A binder for this site on the DUF385 domain-containing protein from Woeseia sp. had to cover two kinds of surface. One was a greasy stretch of helices and strands, rich in leucine and isoleucine. The other mixed aromatic rings with charged side chains and a loop whose backbone offered hydrogen bonds. Nothing was measured in a laboratory: every structure and outcome came from computational prediction.

Target sequence: MDSHQIFFRMLNPLTRLVLKSPLHRLISSKILVLIFPGRVSGKIYSIPLSYLKSNDKELFCITDKEYMWWKNLKSCNSIQVLFEGKMHNANITVESENINLIGDRLKAMCLHDKAHAYFAEVGFKDKMPIEEDIVASASRSVLLQLSIA

Starting design, a 79-residue minibinder: MKRLTRRERAKILKKAIDLLAEGKPEEVEKLIEENPDDATDLLYLIFSYLVGATIDPESAKQLAMAQAGGIDPDDLDED

Folding the sequences together gives this model.
């Protein structure tokens, strides 16, 4: 059984759980796949992430600092990104320290994609992200800025 | 609300991935239902694994396990 057949066969029985969780919105939202080499081994890793376009060539993603894989991106200037059905080369900037910048981007992401807000533990009041939650979540987050070549 | 520790999450994810490799997704569903406070996070990690496995199953497993455990998948001496 090849990888595509395994993927479809495994996802179908889990459908009930996915539909009960915010994950179904994440799967339905715009997802890119980051493809990058490990800093030590050179092994190729792939990870799906939600993204938001700033313009035609600028995107950003936000991930949890606890998921340490992002450290492999700090040694990269360029990576491969699969999005909108095509493989692209992109320049990448990793921002793990500027909490104000991370927070501004996180707020934009939460407004765009409520599933991301759930995973980031950001609540809403009067249809706006709660600022205290944004600050707390940004302190736990890493911003990945991508510039399509 | 009590959540799984990183170590517990990694162990459960490893079991889930092994069950998927054995063609037993129904047992994965059961395993997730036994851990309801972590169900959404576990489903995300499994989804991430399945996407990566279409490219390289070994690297996808390493990355998913590392995410669950809060370690760098490319760190030679962790765990």
């Amino acid at each position: 059984m090849d990888s595509h057949q395994i993927f479809f066969r495994m996802l179908n029985p889990l459908t009930r759980l996915v539909l009960k969780s915010p994950l179904h919105r994440l799967i339905s939202s715009k997802i890119l796949v980051l493809i990058f080499p490990g800093r030590v081994s050179g092994k190729i890793y792939s990870i799906p992430l939600s993204y938001l376009k700033s313009n035609d060539k600028e995107l950003f993603c936000i991930t949890d600092k606890e998921y340490m894989w992002w450290k492999n991106l700090k040694s990269c200037n360029s990576i491969q990104v699969l999005f909108e059905g095509k493989m692209h080369n992109a320049n990448i900037t990793v921002e793990s320290e500027n909490i104000n910048l991370i927070g501004d981007r996180l707020k934009a992401m939460c407004l765009h994609d409520k599933a991301h807000a759930y995973f980031a533990e950001v609540g809403f009041k009067d249809k706006m992200p709660i600022e205290e939650d944004i600050v707390a979540s940004a302190s736990r987050s890493v911003l990945l800025q991508l510039s399509i070549a | 609300m009590k959540r799984l520790t990183r170590r517990e999450r990694a162990k459960i994810l490893k079991k889930a991935i092994d069950l998927l490799a054995e063609g037993k997704p129904e047992e994965v569903e059961k395993l997730i239902e036994e851990n309801p406070d972590d169900a959404t996070d576990l489903l995300y990690l499994i989804f991430s694994y399945l996407v990566g496995a279409t490219i390289d199953p070994e690297s996808a497993k390493q990355l998913a396990m590392a995410q669950a455990g809060g370690i760098d998948p490319d760190d030679l001496d962790e765990d």

At the start, the binder's second and third helices lay on the greasy stretch, including target Leu14, Leu17 and Pro48. Its fourth helix and the loop after it met target Tyr45, Trp69 and the Gly38 to Ser41 segment, while its first helix formed salt bridges with target Glu66. Each design was made from the current lead, initially this starting sequence, and compared with it. Mutated residues always belong to the binder, and the partners named for them belong to the target.

The first design was V28I/L50F. Val28, in the second helix, had rested on target Leu14, and Leu50, in the third, on Phe7 and Met10. Predicted binding was weaker, and no reliable pose emerged. Both replacements were larger but still hydrophobic, so crowding was possible, though neither could be blamed alone.

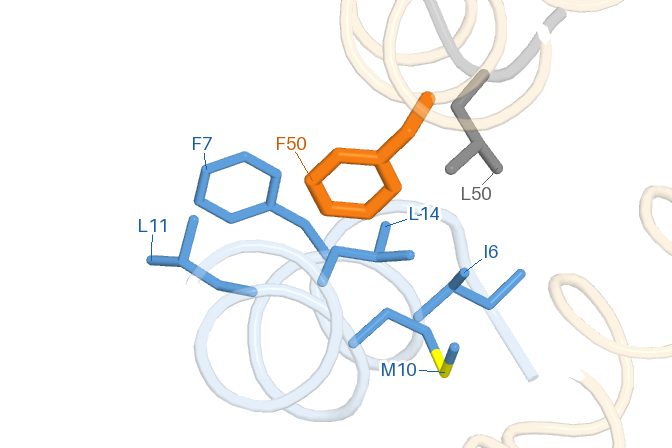
L50F near target Phe7, Met10 and Leu14, with the old side chain gray, the new one orange and target residues blue. In every panel, a dashed line is a polar contact in that particular model; the description keeps to bonds found in a majority of the models.

L50V/V51I/D74A changed Leu50 again, along with Val51, which lay against target Pro48, and the loop residue Asp74. That aspartate had hydrogen-bonded to the backbone of target Arg39, Val40 and Ser41 and to the side chains of Ser41 and Tyr45. The design was predicted to bind worse and could not be placed with confidence. Alanine has no side-chain oxygens to keep that network, a plausible cost among the three mutations.

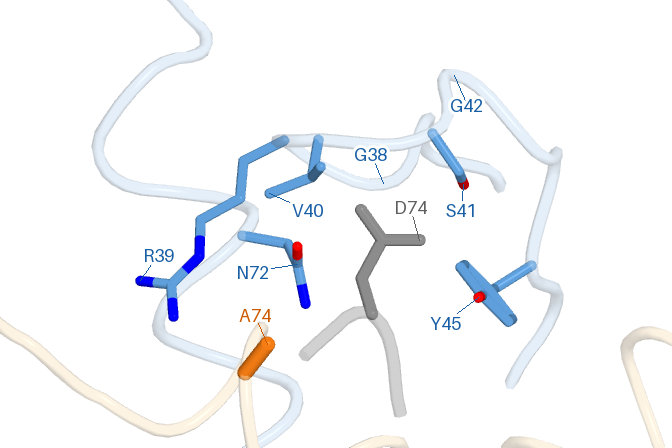
D74A, overlaid on the earlier pose, beside target Arg39, Val40, Ser41 and Tyr45.

L50V/D74E revisited the contact with target Phe7 and Met10 and the same hydrogen-bond network, this time keeping the negative charge. It was expected to hurt, and its pose was uncertain. Glutamate's extra carbon may have put the carboxylate out of register with the target loop, but this design shared L50V with the previous one, so the valine could also have explained both results.

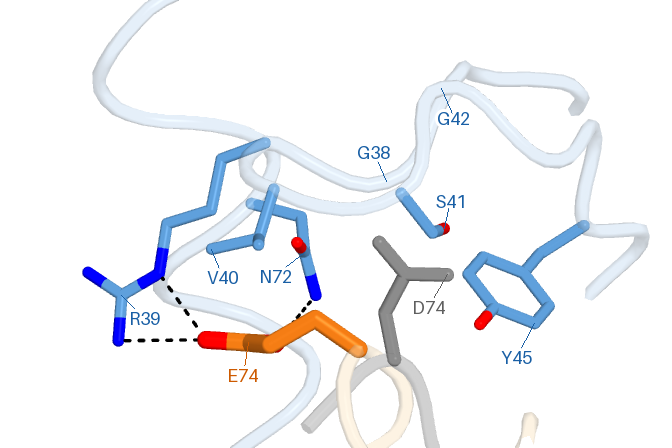
D74E beside target Arg39, Val40, Ser41 and Tyr45.

In T40L/E58P, third-helix Thr40 had touched target Pro22 and Phe119, while fourth-helix Glu58 had only grazed Lys43. The pair was predicted to weaken binding and gave no dependable complex. Leucine may have been too bulky, or proline, lacking a backbone NH, may have disturbed the helix.

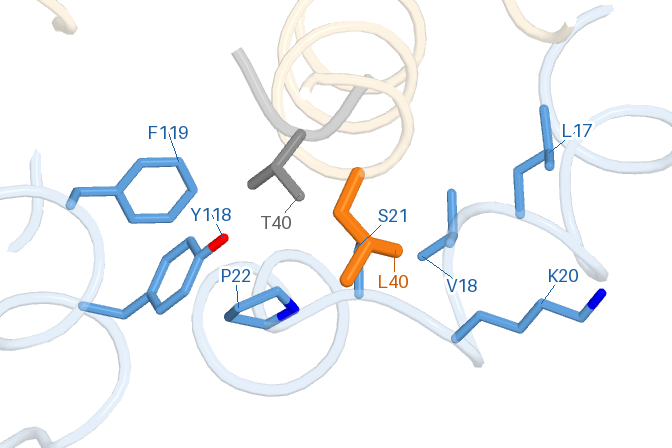
T40L, superimposed on the earlier pose, near target Pro22, Tyr118 and Phe119.

E29Q/I55F altered Glu29, which had formed a salt bridge with target Arg16 and leaned on Leu17, and Ile55, a third-helix residue that had just reached Ser46. Predicted binding was stronger, and this became the current lead. Gln29 kept Leu17 without the salt bridge, while Phe55 spread across target Val33, Ile35 and Ser46. Binder Arg6 stopped packing against target Glu66. The ring's new coverage of hydrophobic strand residues was the likeliest benefit, although it was not tested alone.

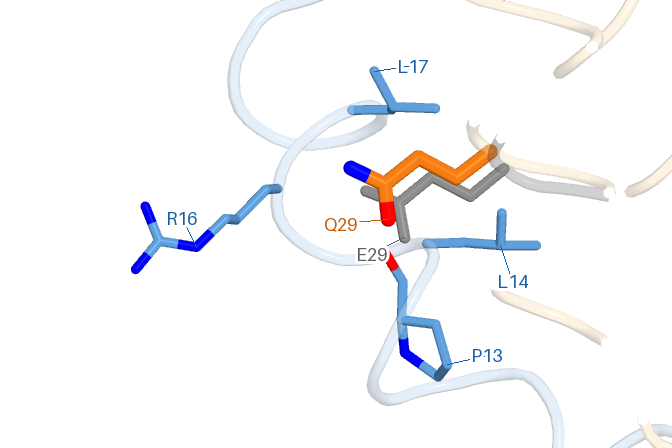
E29Q alongside target Arg16 and Leu17.

L45F/Q62R combined a mutation at third-helix Leu45, then without a steady partner, with one at fourth-helix Gln62, which had hydrogen-bonded to target Lys43. The design was predicted to bind far worse. With no trustworthy pose, there were no new contacts to explain why this combination fared poorly in this background.

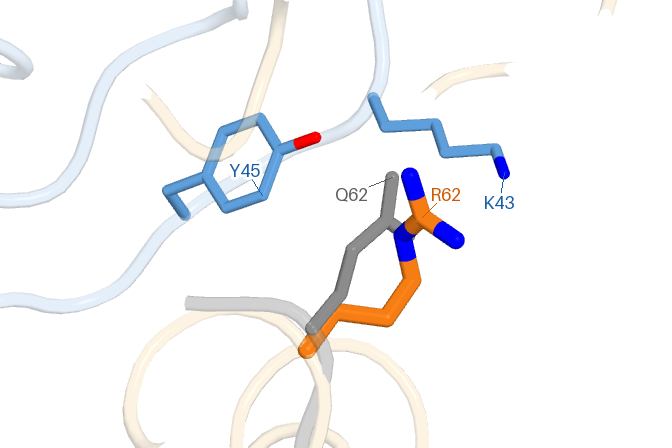
Q62R next to target Lys43 and Tyr45.

L20V/Q67L/I71L came next. In the current lead, Leu20 had no lasting contact, Gln67 lay against target Tyr67 and Trp69, and Ile71 brushed Glu66, Tyr67 and Met68. These mutations were expected to hurt badly, and the binder found no convincing placement. Leucine removed an amide able to hydrogen-bond beside the target's rings, which may have mattered, as may the reshaping of the other two side chains.

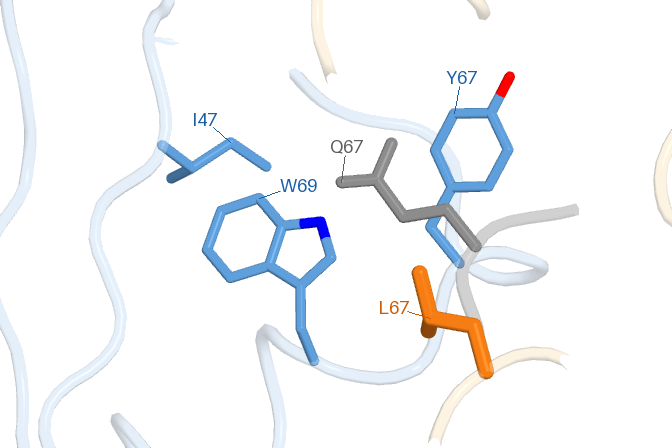
Q67L, overlaid on the earlier pose, near target Ile47, Tyr67 and Trp69.

L43E/P73R put charges in place of third-helix Leu43, which had touched target Leu17, and loop Pro73, which had sat against Tyr45 and Trp69. Predicted binding was much weaker, with the pose unresolved. Burying a carboxylate among hydrophobic residues is costly, and arginine would have lost both proline's rigidity and its compact fit against aromatic rings. Either could have accounted for the result.

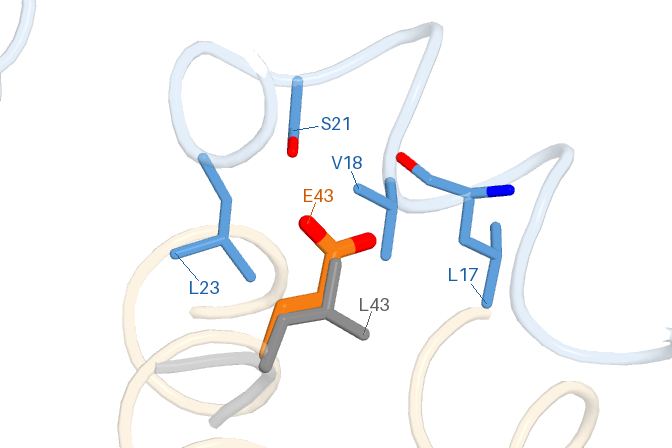
L43E, set on the earlier pose, among target Leu17, Val18 and Leu23.

P25W/L50E replaced second-helix Pro25, which had met target Pro13, and Leu50, which by then touched only Phe7. This was predicted to weaken binding sharply, and no firm pose was obtained. Tryptophan may have overfilled a close approach between helices, while glutamate brought charge to a greasy patch.

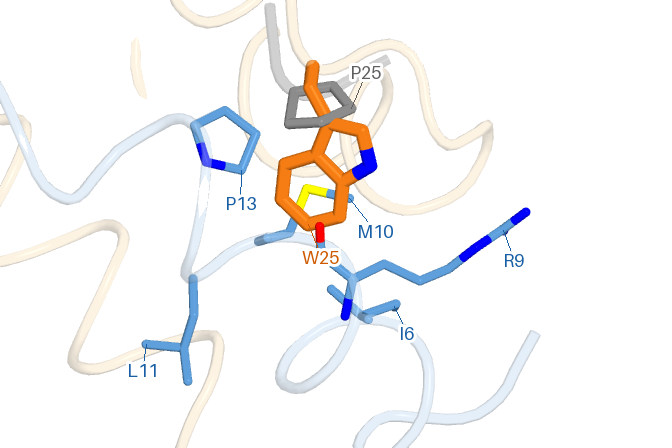
P25W, superimposed on the earlier pose, near target Arg9, Met10 and Pro13.

S59A/Q62R/M65V lay entirely in the fourth helix. Ser59 had touched target Lys43 and Tyr45 and hydrogen-bonded to the Ile44 backbone, Gln62 had bonded to Lys43, and Met65 had no regular partner. The design was predicted to bind better and took over as the current lead. Ala59 kept the packing without the hydrogen bond, Arg62 lay along Lys43 and Tyr45 and hydrogen-bonded to the tyrosine, and Val65 stayed clear of the target. Binder Leu50 regained target Met10, and binder Gln67 bonded to target Trp69. Arginine's reach and alanine's preference for helices may both have contributed, though Q62R had also been part of a much poorer design, so its value probably depended on context.

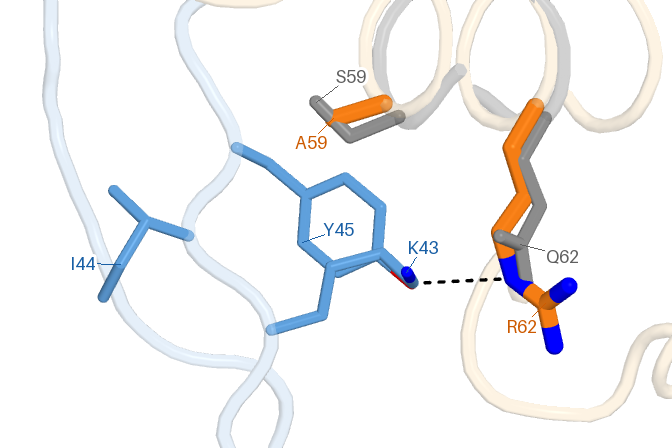
S59A and Q62R facing target Lys43, Ile44 and Tyr45.

I32L/G70L changed second-helix Ile32, which had rested on target Leu17, and loop Gly70, which had skimmed Glu66 and Met68. Predicted binding was far weaker. The binder shifted, leaving Leu32 only grazing target Leu14 and Leu70 grazing Tyr45. The salt bridge from binder Arg6 to target Glu66 disappeared, as did binder Glu33's contact with Leu17 and binder Thr40's with Pro22. Glycine permits backbone turns that leucine disfavors, so a distorted loop was one possible cause; the altered branching at position 32 was another.

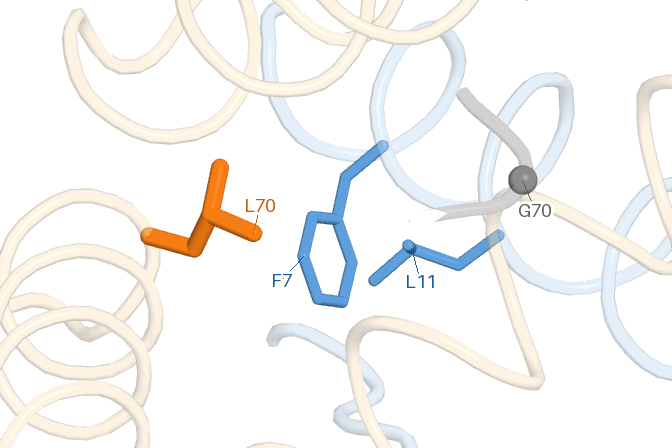
G70L, with the old binder laid onto the new pose and target Phe7 and Leu11 drawn.

A59L/R62F/L63P involved the two residues facing target Lys43 and Tyr45, plus Leu63, which had nestled among Tyr45, Ile47 and Trp69. It was expected to hurt severely and yielded no credible pose. Proline probably disrupted the fourth helix, but leucine's bulk at 59 and the loss of arginine's hydrogen bond could also have counted.

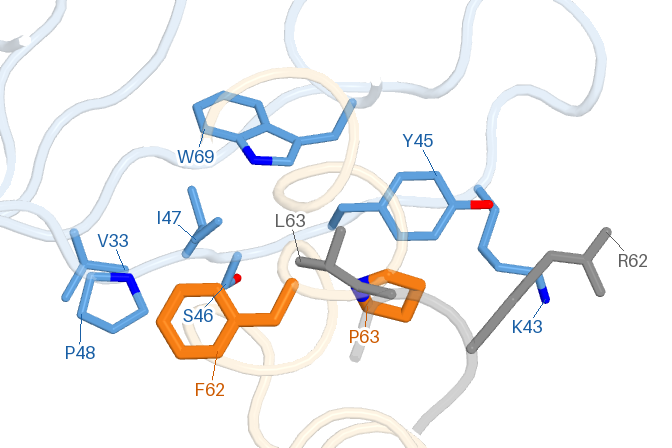
L63P and R62F, overlaid on the earlier pose, near target Lys43, Tyr45, Ile47 and Trp69.

For Q29N/L45P, Gln29 had been touching target Leu17, and Leu45 had come to rest on Tyr67. The design was predicted to bind much worse. Asn29 kept Leu17 and added a hydrogen bond to the Pro13 backbone, but Pro45 had no steady contact. Binder Thr40, Phe47 and Gln67 also lost their respective links to target Pro22, Ile27 and Trp69. Losses on both sides of position 45 suggested that proline had distorted the third helix.

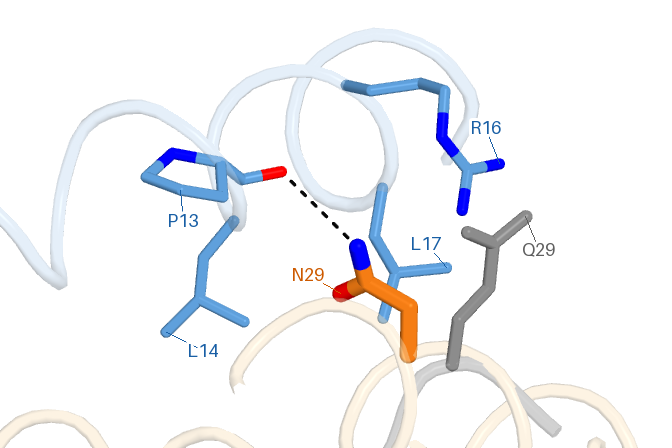
Q29N beside target Pro13, Arg16 and Leu17.

L45F/D77E again replaced the leucine against target Tyr67, together with Asp77, a tail residue with no consistent partner. The pair was predicted to strengthen binding and became the current lead. Phe45 packed on Tyr67, Glu77 made no steady contact, and binder Leu50 lost target Met10. Ring-against-ring packing was a reasonable but unisolated explanation. Phe45 and Arg62 now coexisted, despite their earlier poor showing as a pair; Ala59, Val65 or Glu77 may have made the difference.

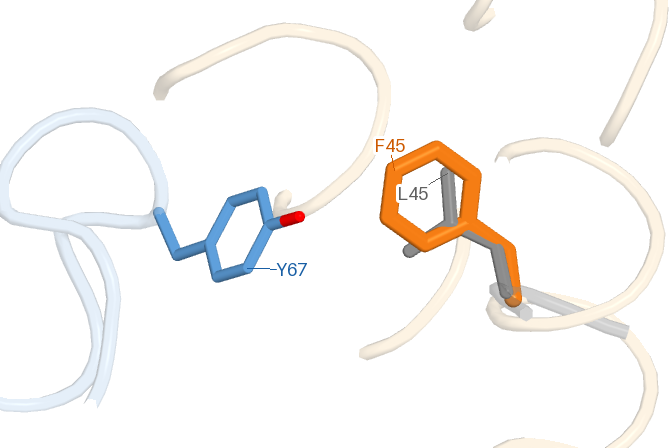
L45F against target Tyr67.

L13I/L76Y changed two leucines, in the first helix and the tail, neither then in steady contact with the target. Predicted binding was about the same, and the current lead stayed. Neither replacement found a partner, which probably explained the indifference, although the backbone of binder Pro73 gained a hydrogen bond to target Tyr45.

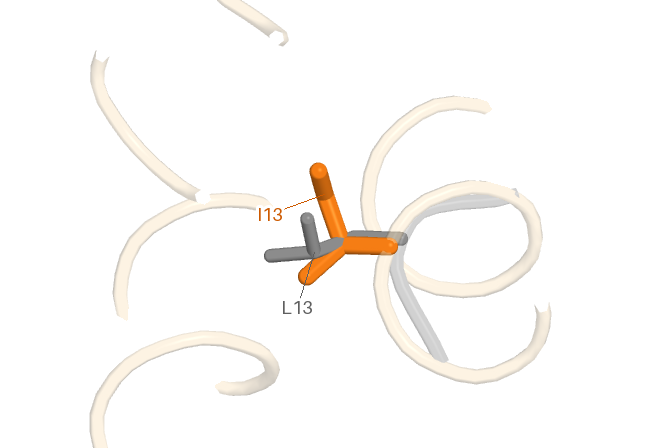
L13I, with no target residue close enough to be drawn.

I32V/L76Y paired that tail mutation with a shortening of Ile32, the neighbor of target Leu17. It left predicted binding essentially unchanged and was not carried forward. Val32 still reached Leu17, Tyr76 remained unengaged, the Pro73 hydrogen bond reappeared, and binder Thr40 lost target Tyr118. Valine shares isoleucine's branching next to the backbone, which may be why it was tolerated.

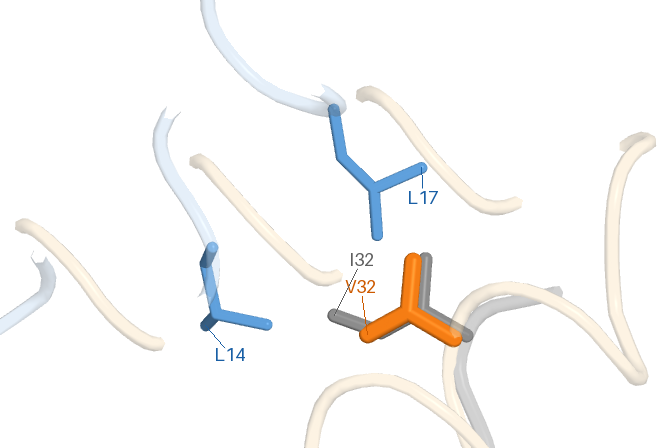
I32V near target Leu14 and Leu17.

E26K/F45H reversed the charge of second-helix Glu26, which had touched target Pro13, and swapped the ring lying on Tyr67. Predicted binding was a great deal weaker, with no well-defined pose. Histidine is more polar than leucine or phenylalanine and may have packed poorly, while lysine could have been repelled by the nearby target Arg16.

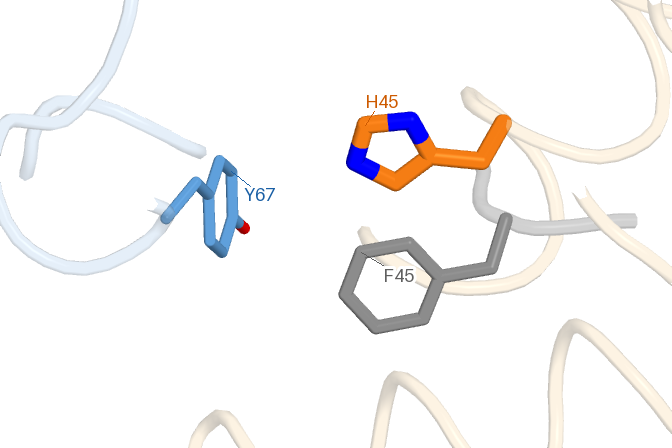
F45H beside target Tyr67.

F55Y/R62S/Q67H altered Phe55, which had covered target Val33, Ile35 and Ser46, and Arg62 and Gln67, which had hydrogen-bonded to Tyr45 and Trp69 respectively. The design was predicted to bind far worse and could not be positioned reliably. A hydroxyl on a greasy patch, a serine too short for Tyr45 and a ring replacing a flexible amide were all plausible liabilities.

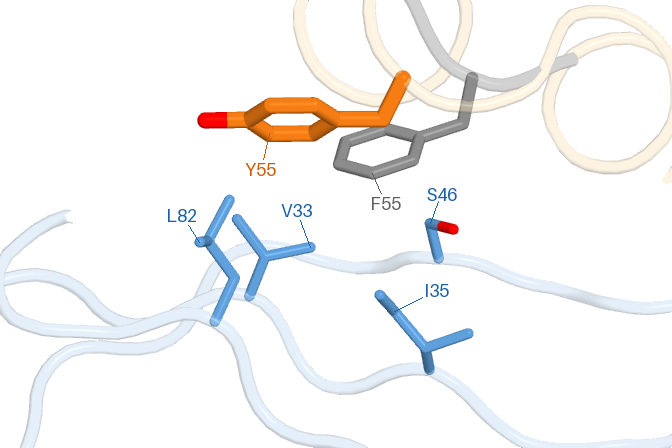
F55Y, set on the earlier pose, near target Val33, Ile35, Ser46 and Leu82.

Q67Y/D72P changed Gln67, the partner of target Tyr67 and Trp69, and loop Asp72, which had formed a salt bridge with Arg39, touched Met68 and hydrogen-bonded to Asn72. It was expected to hurt greatly, and no secure pose was found. Proline would have removed both polar links and constrained the loop, while tyrosine may have crowded the target's rings.

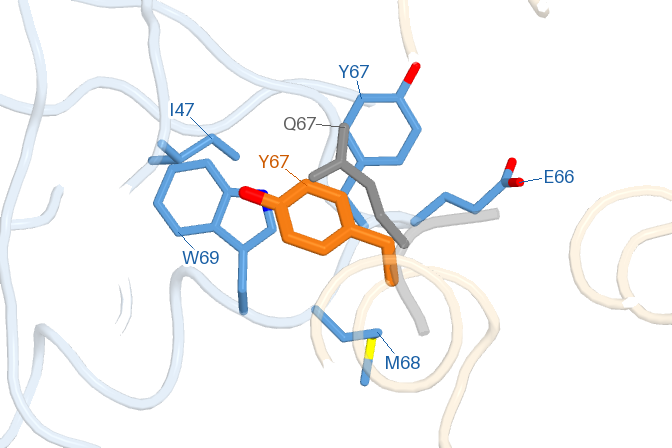
Q67Y, overlaid on the earlier pose, near target Tyr67, Met68 and Trp69.

The best design overall was the one produced by L45F/D77E, carrying E29Q/L45F/I55F/S59A/Q62R/M65V/D77E relative to the start. It was predicted to bind far better than the starting design, with a confidently modelled interface.

Final sequence: MKRLTRRERAKILKKAIDLLAEGKPEEVQKLIEENPDDATDLLYFIFSYLVGATFDPEAAKRLAVAQAGGIDPDDLEED

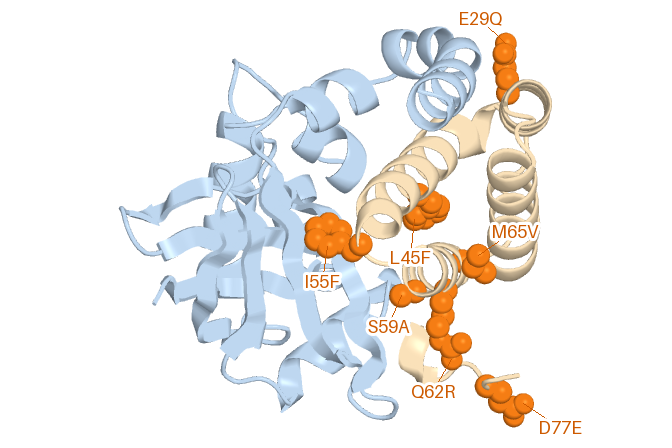
The final complex, with the target pale blue, the binder pale orange and side chains that differ from the start as orange spheres.

The predictions favored broad hydrophobic coverage from the binder's second and third helices. Binder Val28, Ile32 (or valine) and Leu43 covered target Leu14, Leu17 and Val18; binder Tyr44 met target Leu23, Leu26 and Phe119; and binder Phe47 and Val51 lay on target Pro48. The improved designs added phenylalanine at binder position 55, over target Val33 and Ile35, and at 45, against target Tyr67. The salt bridge from binder position 29 appeared dispensable.

Around target Tyr45 and Trp69, the predictions favored a small binder residue at 59, arginine at 62, leucine at 63, glutamine at 67 and proline at 73. Binder Asp72 and Asp75 paired with target Arg39, Asp74 held the adjoining backbone, and Arg6 and Arg9 paired with target Glu66. Binder positions 13 and 76 tolerated the replacements tried.

Poorer designs included those with new prolines in the helices, charges on greasy patches, leucine in place of binder Gly70, or any replacement tried at binder Leu50, Gln67 or Asp74. Because every design carried several mutations, these were cautions about combinations, and L45F and Q62R showed that the same mutations could fare very differently in another background.